# A helical minibinder on a surface of loops and strands

How does a small helical protein hold on to a surface where charged and greasy groups sit side by side? That was the problem posed by our target, a DUF4251 domain-containing protein from Chitinophagaceae. Its site, built mostly from loops, mixed aromatic rings and aliphatic side chains with acids and bases. Covering nonpolar surface generally pays, but stripping water from a neighbouring charge is costly unless a partner takes the water's place.

The target sequence was: MKQWTALSIIALAFAACGTPKTYFNATVRNTIEANQLPINQVQFYVDRDVELKREVASGSTKVSAGVVKLENGRFVNIITLKKNTPGVCIKTYPDKMDISFEVGDGKFLTFGKLKRDDRAPYTLYADSWHNDMGAITYDGKQYYILARGSEARLMIKKSVLNSSKVEKREMKGRKVTG

The starting minibinder, 77 residues long, was: ETARQLARRLMARIREVRKTASPELARAYDEMLVAAQAYLDGDDTGFERIADAIAGSGADDSVSRLHSRMRNQLRLQ

In silico complex, binder last:
């Protein structure tokens, strides 16, 4: 009788798995919204580091965030969003979303879809483009998105989609009354 | 400038930087060229295939910037 108990314990040890992530796209967004899961309760992540660069005037004493460096005789403010930093959606639009990775007015990045590809991941949007570099307003100041930051992709945990289990109910029926 | 014009600029830039690339990077550039040509030939998967090849390689920053510029045009129209 006691030999059967030991075998059951070994089987449970293999159930522990990590929580993998998947890219967020319009198809995923439609599923979340169709299941009426509040988008502002979904945890978002990015798949790579994003660096924002702003040149500041020489002698400026105000830097809102990030690391100040000296480049070519000018102070440079660099703000870094690290891969897998958690973010929250603070505003939605039909084809894009504002995601905040730190508290503060004007402290958000916009991610969105391509016009005709609902399967492509949401990526970081730029407000304007100068010499093939994207520019955004962050914390009330203009920054350039360095290198590959405009290719940063939005992710969610796969469990967000798996927790959307089918709810079942039965029609209780109606009896004829007379 | 249209996304198709940017794709042609991207291919020209890739061919230029490929000339001095290591064998492994040159193979990544060749994958990007195949994907960019597929995009020009009407295969919509070509655009994201370029992105995937860039992400897995040490491609020159100018290649990544042109691809991001293409992305901006595809976002607008």
């Amino acid at each position: 009788m006691k030999q059967w108990t030991a075998l059951s314990i070994i089987a449970l040890a293999f159930a522990a798995c990590g929580t993998p992530k998947t890219y967020f796209n319009a198809t995923v967004r439609n599923t979340i919204e169709a299941n009426q899961l509040p988008i502002n309760q979904v945890q978002f992540y990015v798949d790579r580091d994003v660096e924002l660069k702003r040149e500041v005037a020489s002698g400026s004493t105000k830097v809102s965030a990030g690391v100040v460096k000296l480049e070519n005789g000018r102070f440079v403010n660099i703000i870094t969003l690290k891969k897998n930093t958690p973010g929250v959606c603070i505003k939605t639009y039909p084809d894009k979303m504002d995601i905040s990775f730190e508290v503060g007015d004007g402290k958000f990045l916009t991610f969105g879809k391509l016009k005709r590809d609902d399967r492509a991941p949401y990526t970081l949007y730029a407000d304007s483009w100068h010499n093939d570099m994207g520019a955004i307003t962050y914390d009330g100041k203009q920054y350039y998105i360095l290198a590959r930051g405009s290719e940063a992709r939005l992710m969610i945990k796969k469990s967000v989609l798996n927790s959307s289990k089918v709810e079942k109910r039965e029609m209780k029926g109606r009896k004829v009354t007379g | 400038e249209t996304a198709r014009q940017l794709a042609r600029r991207l291919m020209a830039r890739i061919r230029e930087v490929r000339k001095t690339a290591s064998p492994e990077l040159a193979r990544a550039y060749d994958e990007m060229l195949v994907a960019a040509q597929a995009y020009l030939d009407g295969d919509d998967t070509g655009f994201e295939r370029i992105a995937d090849a860039i992400a897995g390689s040490g491609a020159d920053d100018s290649v990544s910037r042109l691809h991001s510029r293409m992305r901006n045009q595809l976002r607008l129209q």

Every structure and every effect on binding described here came from computational prediction, with nothing measured at the bench. The binder laid its fourth helix across the site, with the third helix alongside. Each candidate was made from the running best and compared with it, and substitutions were carried forward only when the candidate came out ahead.

## Helix 4 and the target's aromatic residues

The first candidate paired A59R with N72Q. The binder's Ala59, in a loop, made a backbone hydrogen bond to the target's Arg148, while Asn72, on helix 4, lay against the target's Trp129 and hydrogen-bonded to it. The double mutation compromised predicted affinity. The binder could no longer be placed reliably on the target, so there were no new contacts to read, and neither substitution could be blamed alone.

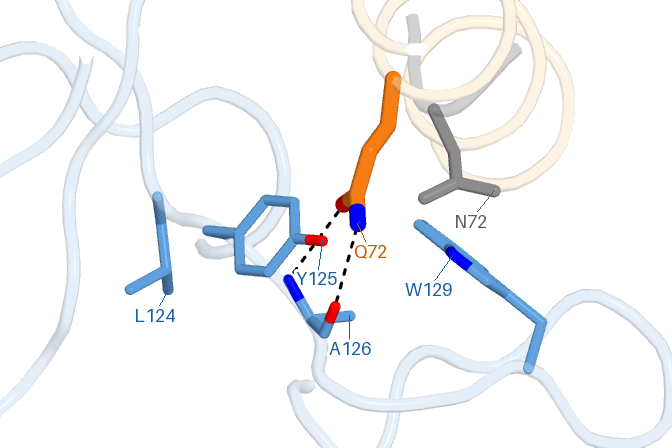
N72Q is shown near target residues Leu124, Tyr125, Ala126 and Trp129, with the old side chain gray, the new one orange and the target's residues blue. Only one of the repeated predictions is pictured each time, with dashes for its possible hydrogen bonds; the text goes by what most predictions agree on, which may be fewer bonds.

Next came R75M, near the end of helix 4, where the arginine rested against the target's Tyr125. This variant brought a large gain in predicted affinity and became the running best. Methionine kept Tyr125 and also reached the target's Gly112, Leu114 and Thr123. Farther back along the helix, the binder's Arg65 picked up the target's Met133, and Ser68 and Arg71 settled against the target's Glu151. A flexible, uncharged side chain probably suited this niche because it could fill the space without burying a charge.

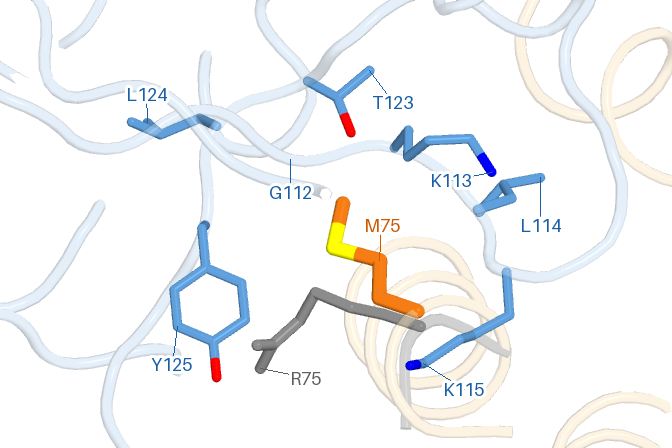
R75M is shown among target residues including Gly112, Leu114, Thr123 and Tyr125.

With Met75 in place, the next candidate combined R71Y and L76W. The binder's Arg71 lay against the target's Thr123 and formed a salt bridge with Glu151, though it also sat near the like-charged Arg153. The binder's Leu76 only grazed the target's Lys115 and Tyr125. Adding this pair was expected to make binding much weaker. No trustworthy bound arrangement emerged. The new rings may have been too bulky for the space, but their effects could not be separated.

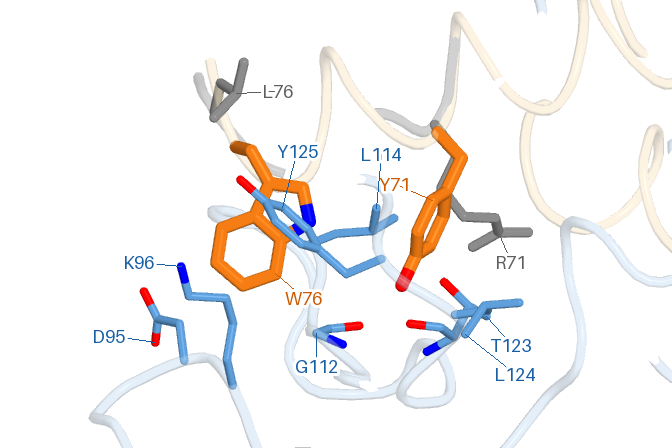
R71Y and L76W are laid onto the earlier design's pose, near target residues including Leu114, Thr123 and Tyr125.

N72I changed only the binder's asparagine that touched and hydrogen-bonded to the target's Trp129. By the prediction, it was likely a setback. Isoleucine still met Trp129 and reached the target's Ala147, but the binder shifted. Its Arg9 and Arg65 lost the target's Asp132, and its Asp61 left Ala147. Perhaps a branched, nonpolar side chain could not hold the helix where the small amide had held it.

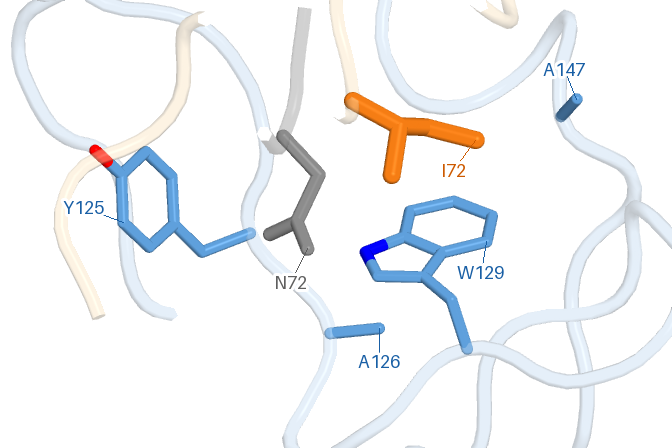
N72I is shown with target residues Tyr125, Ala126, Trp129 and Ala147.

Then A55T came together with M75D. The binder's Ala55 sat in a loop without a consistent partner, whereas Met75 occupied the niche formed by the target's Gly112, Leu114, Thr123 and Tyr125. The bottom line was far poorer predicted binding. The complex had no dependable geometry. A short, charged aspartate in that largely nonpolar niche was the natural suspect, although the threonine may have contributed.

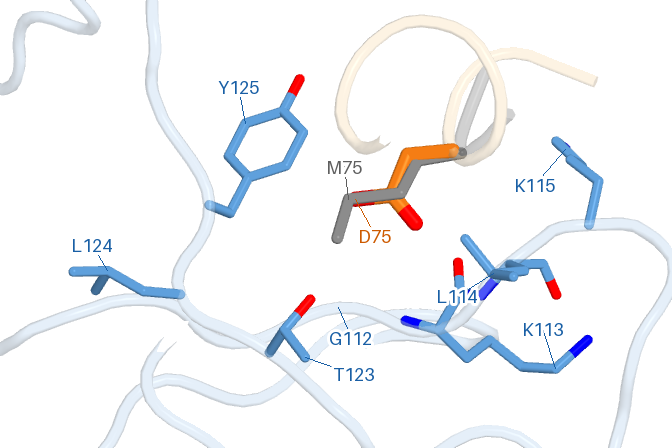
M75D is laid onto the earlier design's pose, among target residues including Gly112, Leu114, Thr123 and Tyr125.

## Helix 3 and the margins of helix 4

L76Y replaced the binder's leucine that brushed the target's Lys115 and Tyr125. The mutation reduced modelled affinity for the target. The new tyrosine did lie against Tyr125 and hydrogen-bond to it. Elsewhere, however, the binder's Ser68 lost a hydrogen bond to the target's Ser150, and both Ser68 and Arg71 lost packing against the target's Glu151. A good local contact was apparently paid for in the middle of the helix.

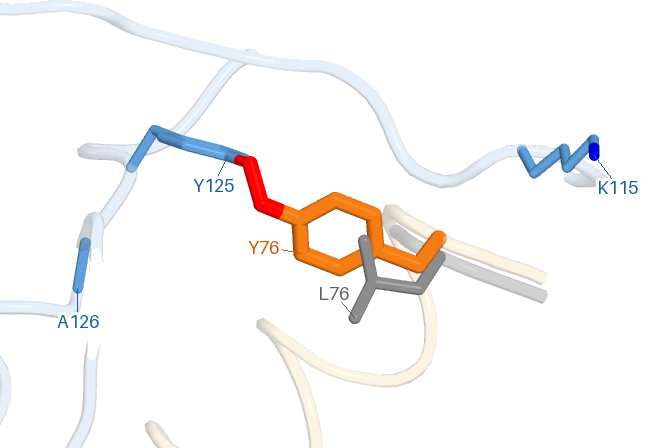
L76Y is shown beside target residues Lys115, Tyr125 and Ala126.

Over on helix 3, E48L replaced a glutamate that formed a salt bridge with the target's Arg153. This variant led to a loss of predicted affinity. Leucine found the target's Ala120 instead, while the binder's Arg71 lost its salt bridge to Glu151 and Asn72 lost its hydrogen bond to Trp129. A small greasy contact seemed a poor exchange for a charge pair.

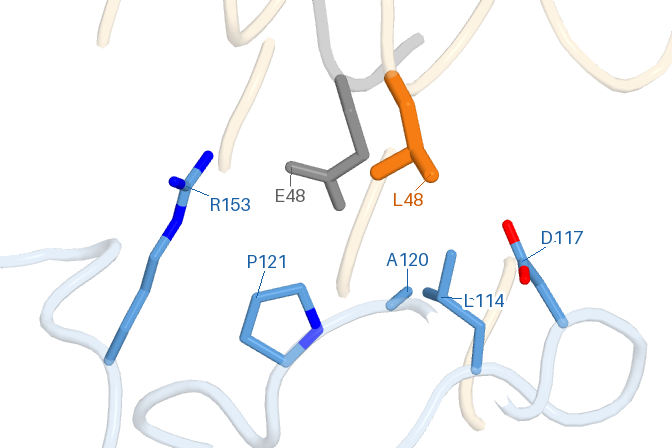
E48L is shown with target residues including Ala120, Pro121 and Arg153.

L66P fell in the middle of helix 4, at a leucine that only skimmed the target's Asp132. Putting it into the binder was predicted to make binding far weaker. No reliable placement was found. Proline lacks the backbone amide hydrogen that a helix needs at an interior position, so it probably distorted the main binding helix.

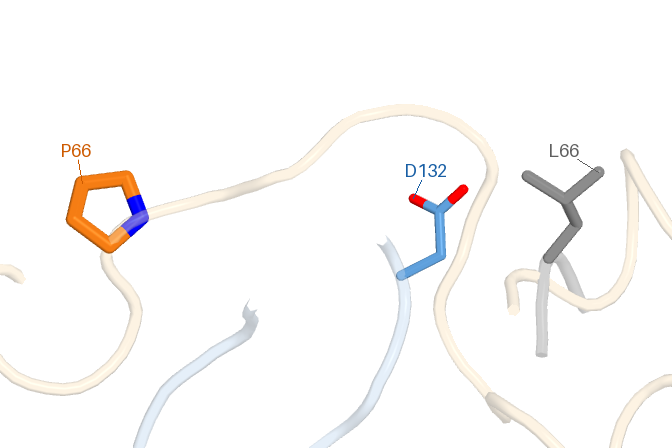
L66P is laid onto the earlier design's pose, next to the target's Asp132.

At the binder's very end, Q77L replaced a glutamine in faint contact with the target's Lys115 and Arg116. The computed result was a likely step backward. Leucine settled against the target's Tyr125, but the binder's Met75 lost the target's Leu114, and Arg71 no longer packed against Glu151. The nonpolar tail may have tugged the end of the helix out of its preferred seat.

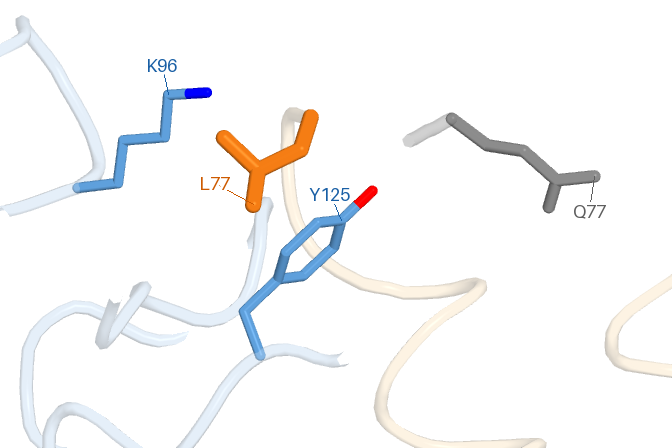
Q77L is shown near target residues Lys96 and Tyr125, with the old binder laid onto the new pose.

Back on helix 3, F47N was combined with E48K. The binder's Phe47 leaned on the target's Leu114, and Glu48 paired with the target's Arg153. The verdict on this pair was much poorer modelled binding. Asparagine scarcely reached Leu114, lysine found no lasting partner, and contacts slipped at the binder's Ser68, Asn72 and Met75. Putting a positive charge where an acid had met Arg153 was a plausible cause, consistent with E48L, but this candidate did not isolate it.

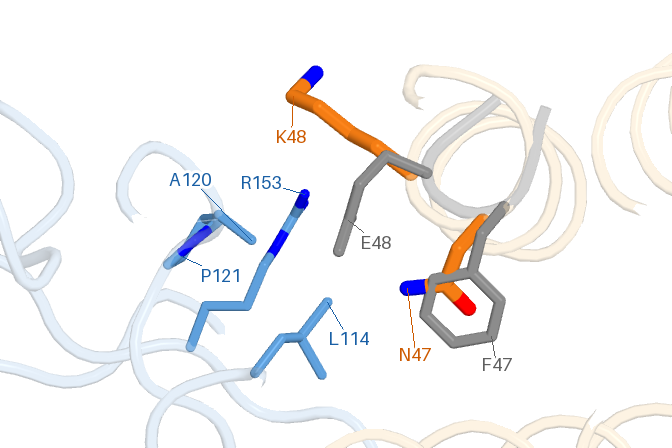
F47N and E48K are shown with target residues Leu114, Ala120, Pro121 and Arg153.

L66F returned to the helix 4 leucine at the fringe of the target's Asp132. This mutation lowered predicted affinity. The ring made no more of Asp132 than leucine had. The binder's Ile54 and Ala59 gained backbone hydrogen bonds to the target's Arg148, while His67 and Ser68 lost packing on the target's Glu151, and Ser68 lost its bond to Ser150. The contacts at position 66 itself did not explain the result.

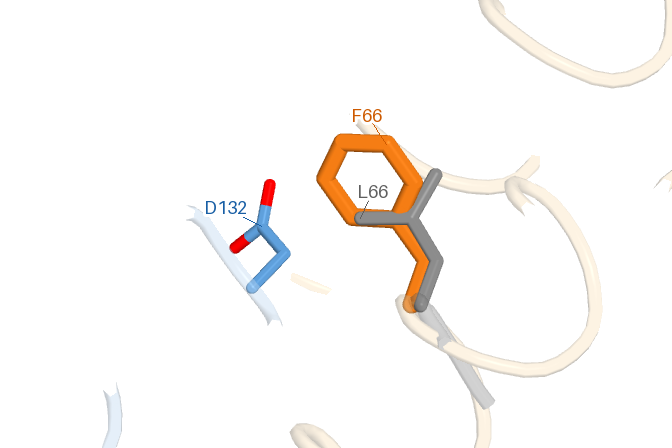
L66F is shown beside the target's Asp132.

## The stretch facing the target's Trp129 and Ala147

N72V again replaced the binder's amide that lay on the target's Trp129 and hydrogen-bonded to it. The variant gave a large loss in predicted affinity. Valine still touched the ring, but the binder moved, giving up the same contacts with the target's Asp132 and Ala147 as it had with isoleucine. Both side chains branch close to the backbone and neither can hydrogen-bond, which suggested that simply touching Trp129 was not enough.

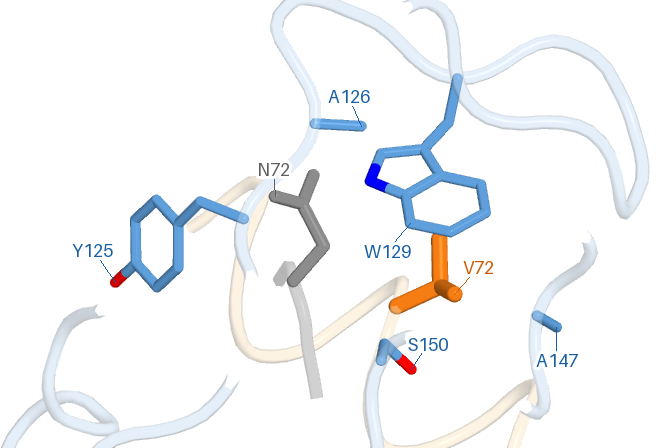
N72V is shown with target residues including Tyr125, Trp129 and Ala147.

The next candidate joined R65L to Q77E. The binder's Arg65, on helix 4, lay against the target's Asp132 and Met133, and Gln77 hovered at the edge of the target's Lys115 and Arg116. Adding these substitutions was expected to make binding much tighter, and both joined Met75 in the running best.

Leu65 now sat on the target's Ala147, while Glu77 remained only loosely in touch with its basic neighbours. The binder's Asn72 traded its hydrogen bond to Trp129 for one to the backbone of the target's Leu124, and Met75 reached the target's Lys113. The binder's Ser68 gained packing on Ser150 but gave up hydrogen bonds to it and to Glu151. Leucine may have seated the helix better, and glutamate may have added attraction at a distance, but the credit belonged to the pair.

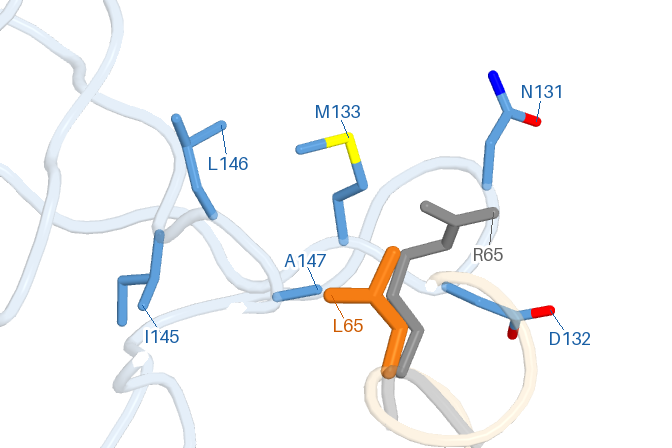
R65L is shown among target residues including Asp132, Met133 and Ala147.

In this new setting came N72M. The binder's Asn72 now hydrogen-bonded to the backbone of the target's Leu124 and Ala126, while still resting on Trp129. The prediction made it likely a major setback. Methionine lay against the target's Tyr125 and Trp129 but could not replace those bonds, and the binder's Met75 lost Lys113. This position seemed to call for a short polar amide, a reading that also fitted isoleucine, valine and, less conclusively, the longer glutamine.

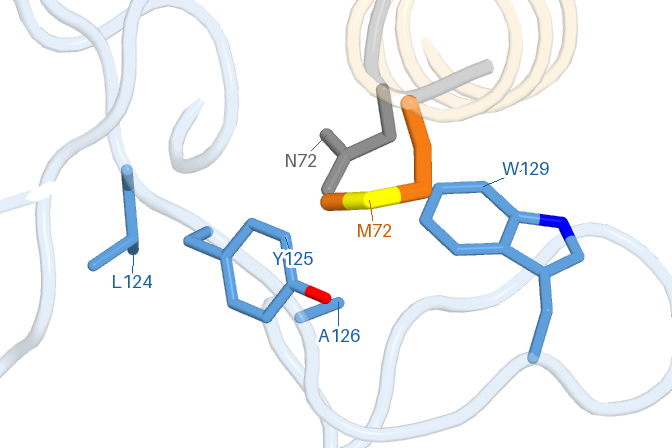
N72M is shown with target residues Leu124, Tyr125, Ala126 and Trp129.

## The start of helix 3 and the loop before it

F47P replaced the binder's phenylalanine that rested on the target's Leu114. The bottom line was improved predicted binding, and the proline was carried into the running best. It hardly reached Leu114, but the binder's Asp44 now met the target's Arg116, and Glu48 lay against the target's Ala120 and Pro121. In exchange, the binder's Met75 lost Leu114, and Arg71 left both its salt bridge with Glu151 and its uncomfortable proximity to Arg153. Proline is tolerated far better near the start of a helix than in the middle, and removing the large ring may have let this corner approach more closely.

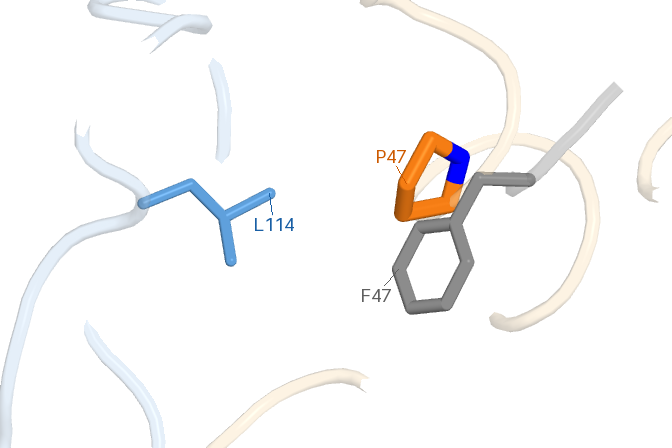
F47P is shown beside the target's Leu114.

D44E lengthened the binder's loop aspartate that now lay against the target's Arg116. The mutation left computed affinity about where it was, and the running best stood. Glutamate made the same contact, so the loop apparently had room for a longer side chain without profiting from it.

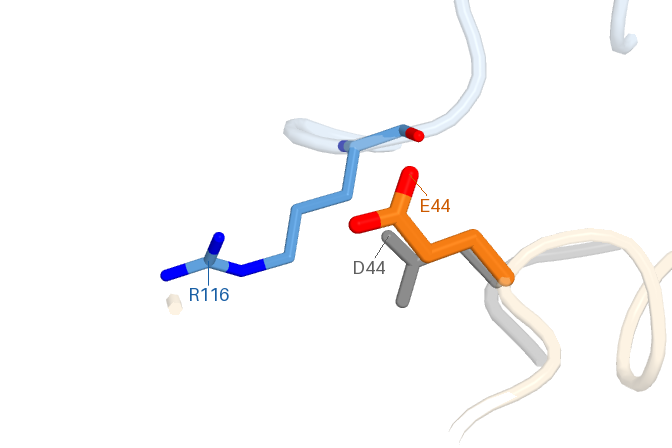
D44E is shown beside the target's Arg116.

D44N swapped that same aspartate, still against the target's Arg116, for its neutral amide. This variant came out near parity in predicted affinity and was not carried forward. Asparagine also rested on Arg116, suggesting that the contact depended little on a negative charge.

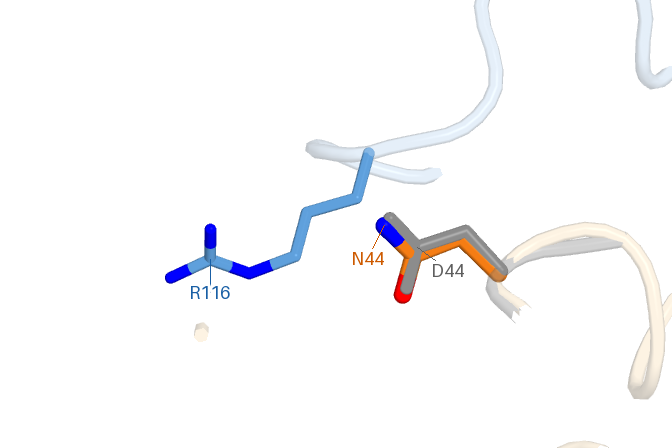
D44N is shown beside the target's Arg116.

## The interface as a whole

The best design overall carried F47P, R65L, R75M and Q77E. It was predicted to bind far better than the starting design, and its interface was modelled with confidence.

Its sequence was: ETARQLARRLMARIREVRKTASPELARAYDEMLVAAQAYLDGDDTGPERIADAIAGSGADDSVSLLHSRMRNQLMLE

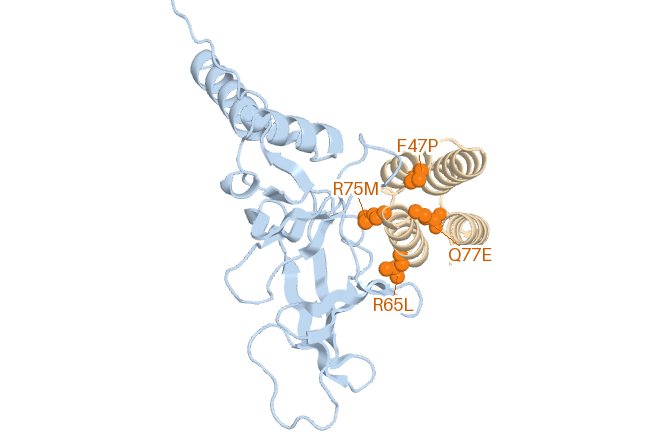
The whole final complex is shown with the target pale blue, the binder pale orange and the side chains that differ from the start as orange spheres.

So what did this target want from a binder? The predictions favored an interface carried mainly by helix 4. At binder position 75 they favored a flexible, nonpolar methionine, lying among the target's Gly112, Lys113, Thr123 and Tyr125. At 72 they favored asparagine, which could lie against Trp129 while hydrogen-bonding to the target's backbone. Leucine at 65, over the target's Ala147, and glutamate at 77 were favored together.

Around these, the binder's His67 and Ser68 held the target's Glu151, Arg71 engaged the target's Thr123 and Pro121, and Arg9 and Arg69 paired with the target's Asp132. On helix 3, the predictions favored proline over phenylalanine at 47 and an acid at 48, which joined Asp52 in facing the target's Arg153. Binder position 44 accepted aspartate, glutamate or asparagine about equally.

The predictions argued against nonpolar replacements for the binder's Asn72, loss of the acid at 48, proline in the middle of helix 4 and, probably, a charge at 75. They also disfavored aromatic rings at 66 and 76 and leucine at 77, marginal positions where extra bulk or grease tended to come with lost contacts nearer the centre of the interface.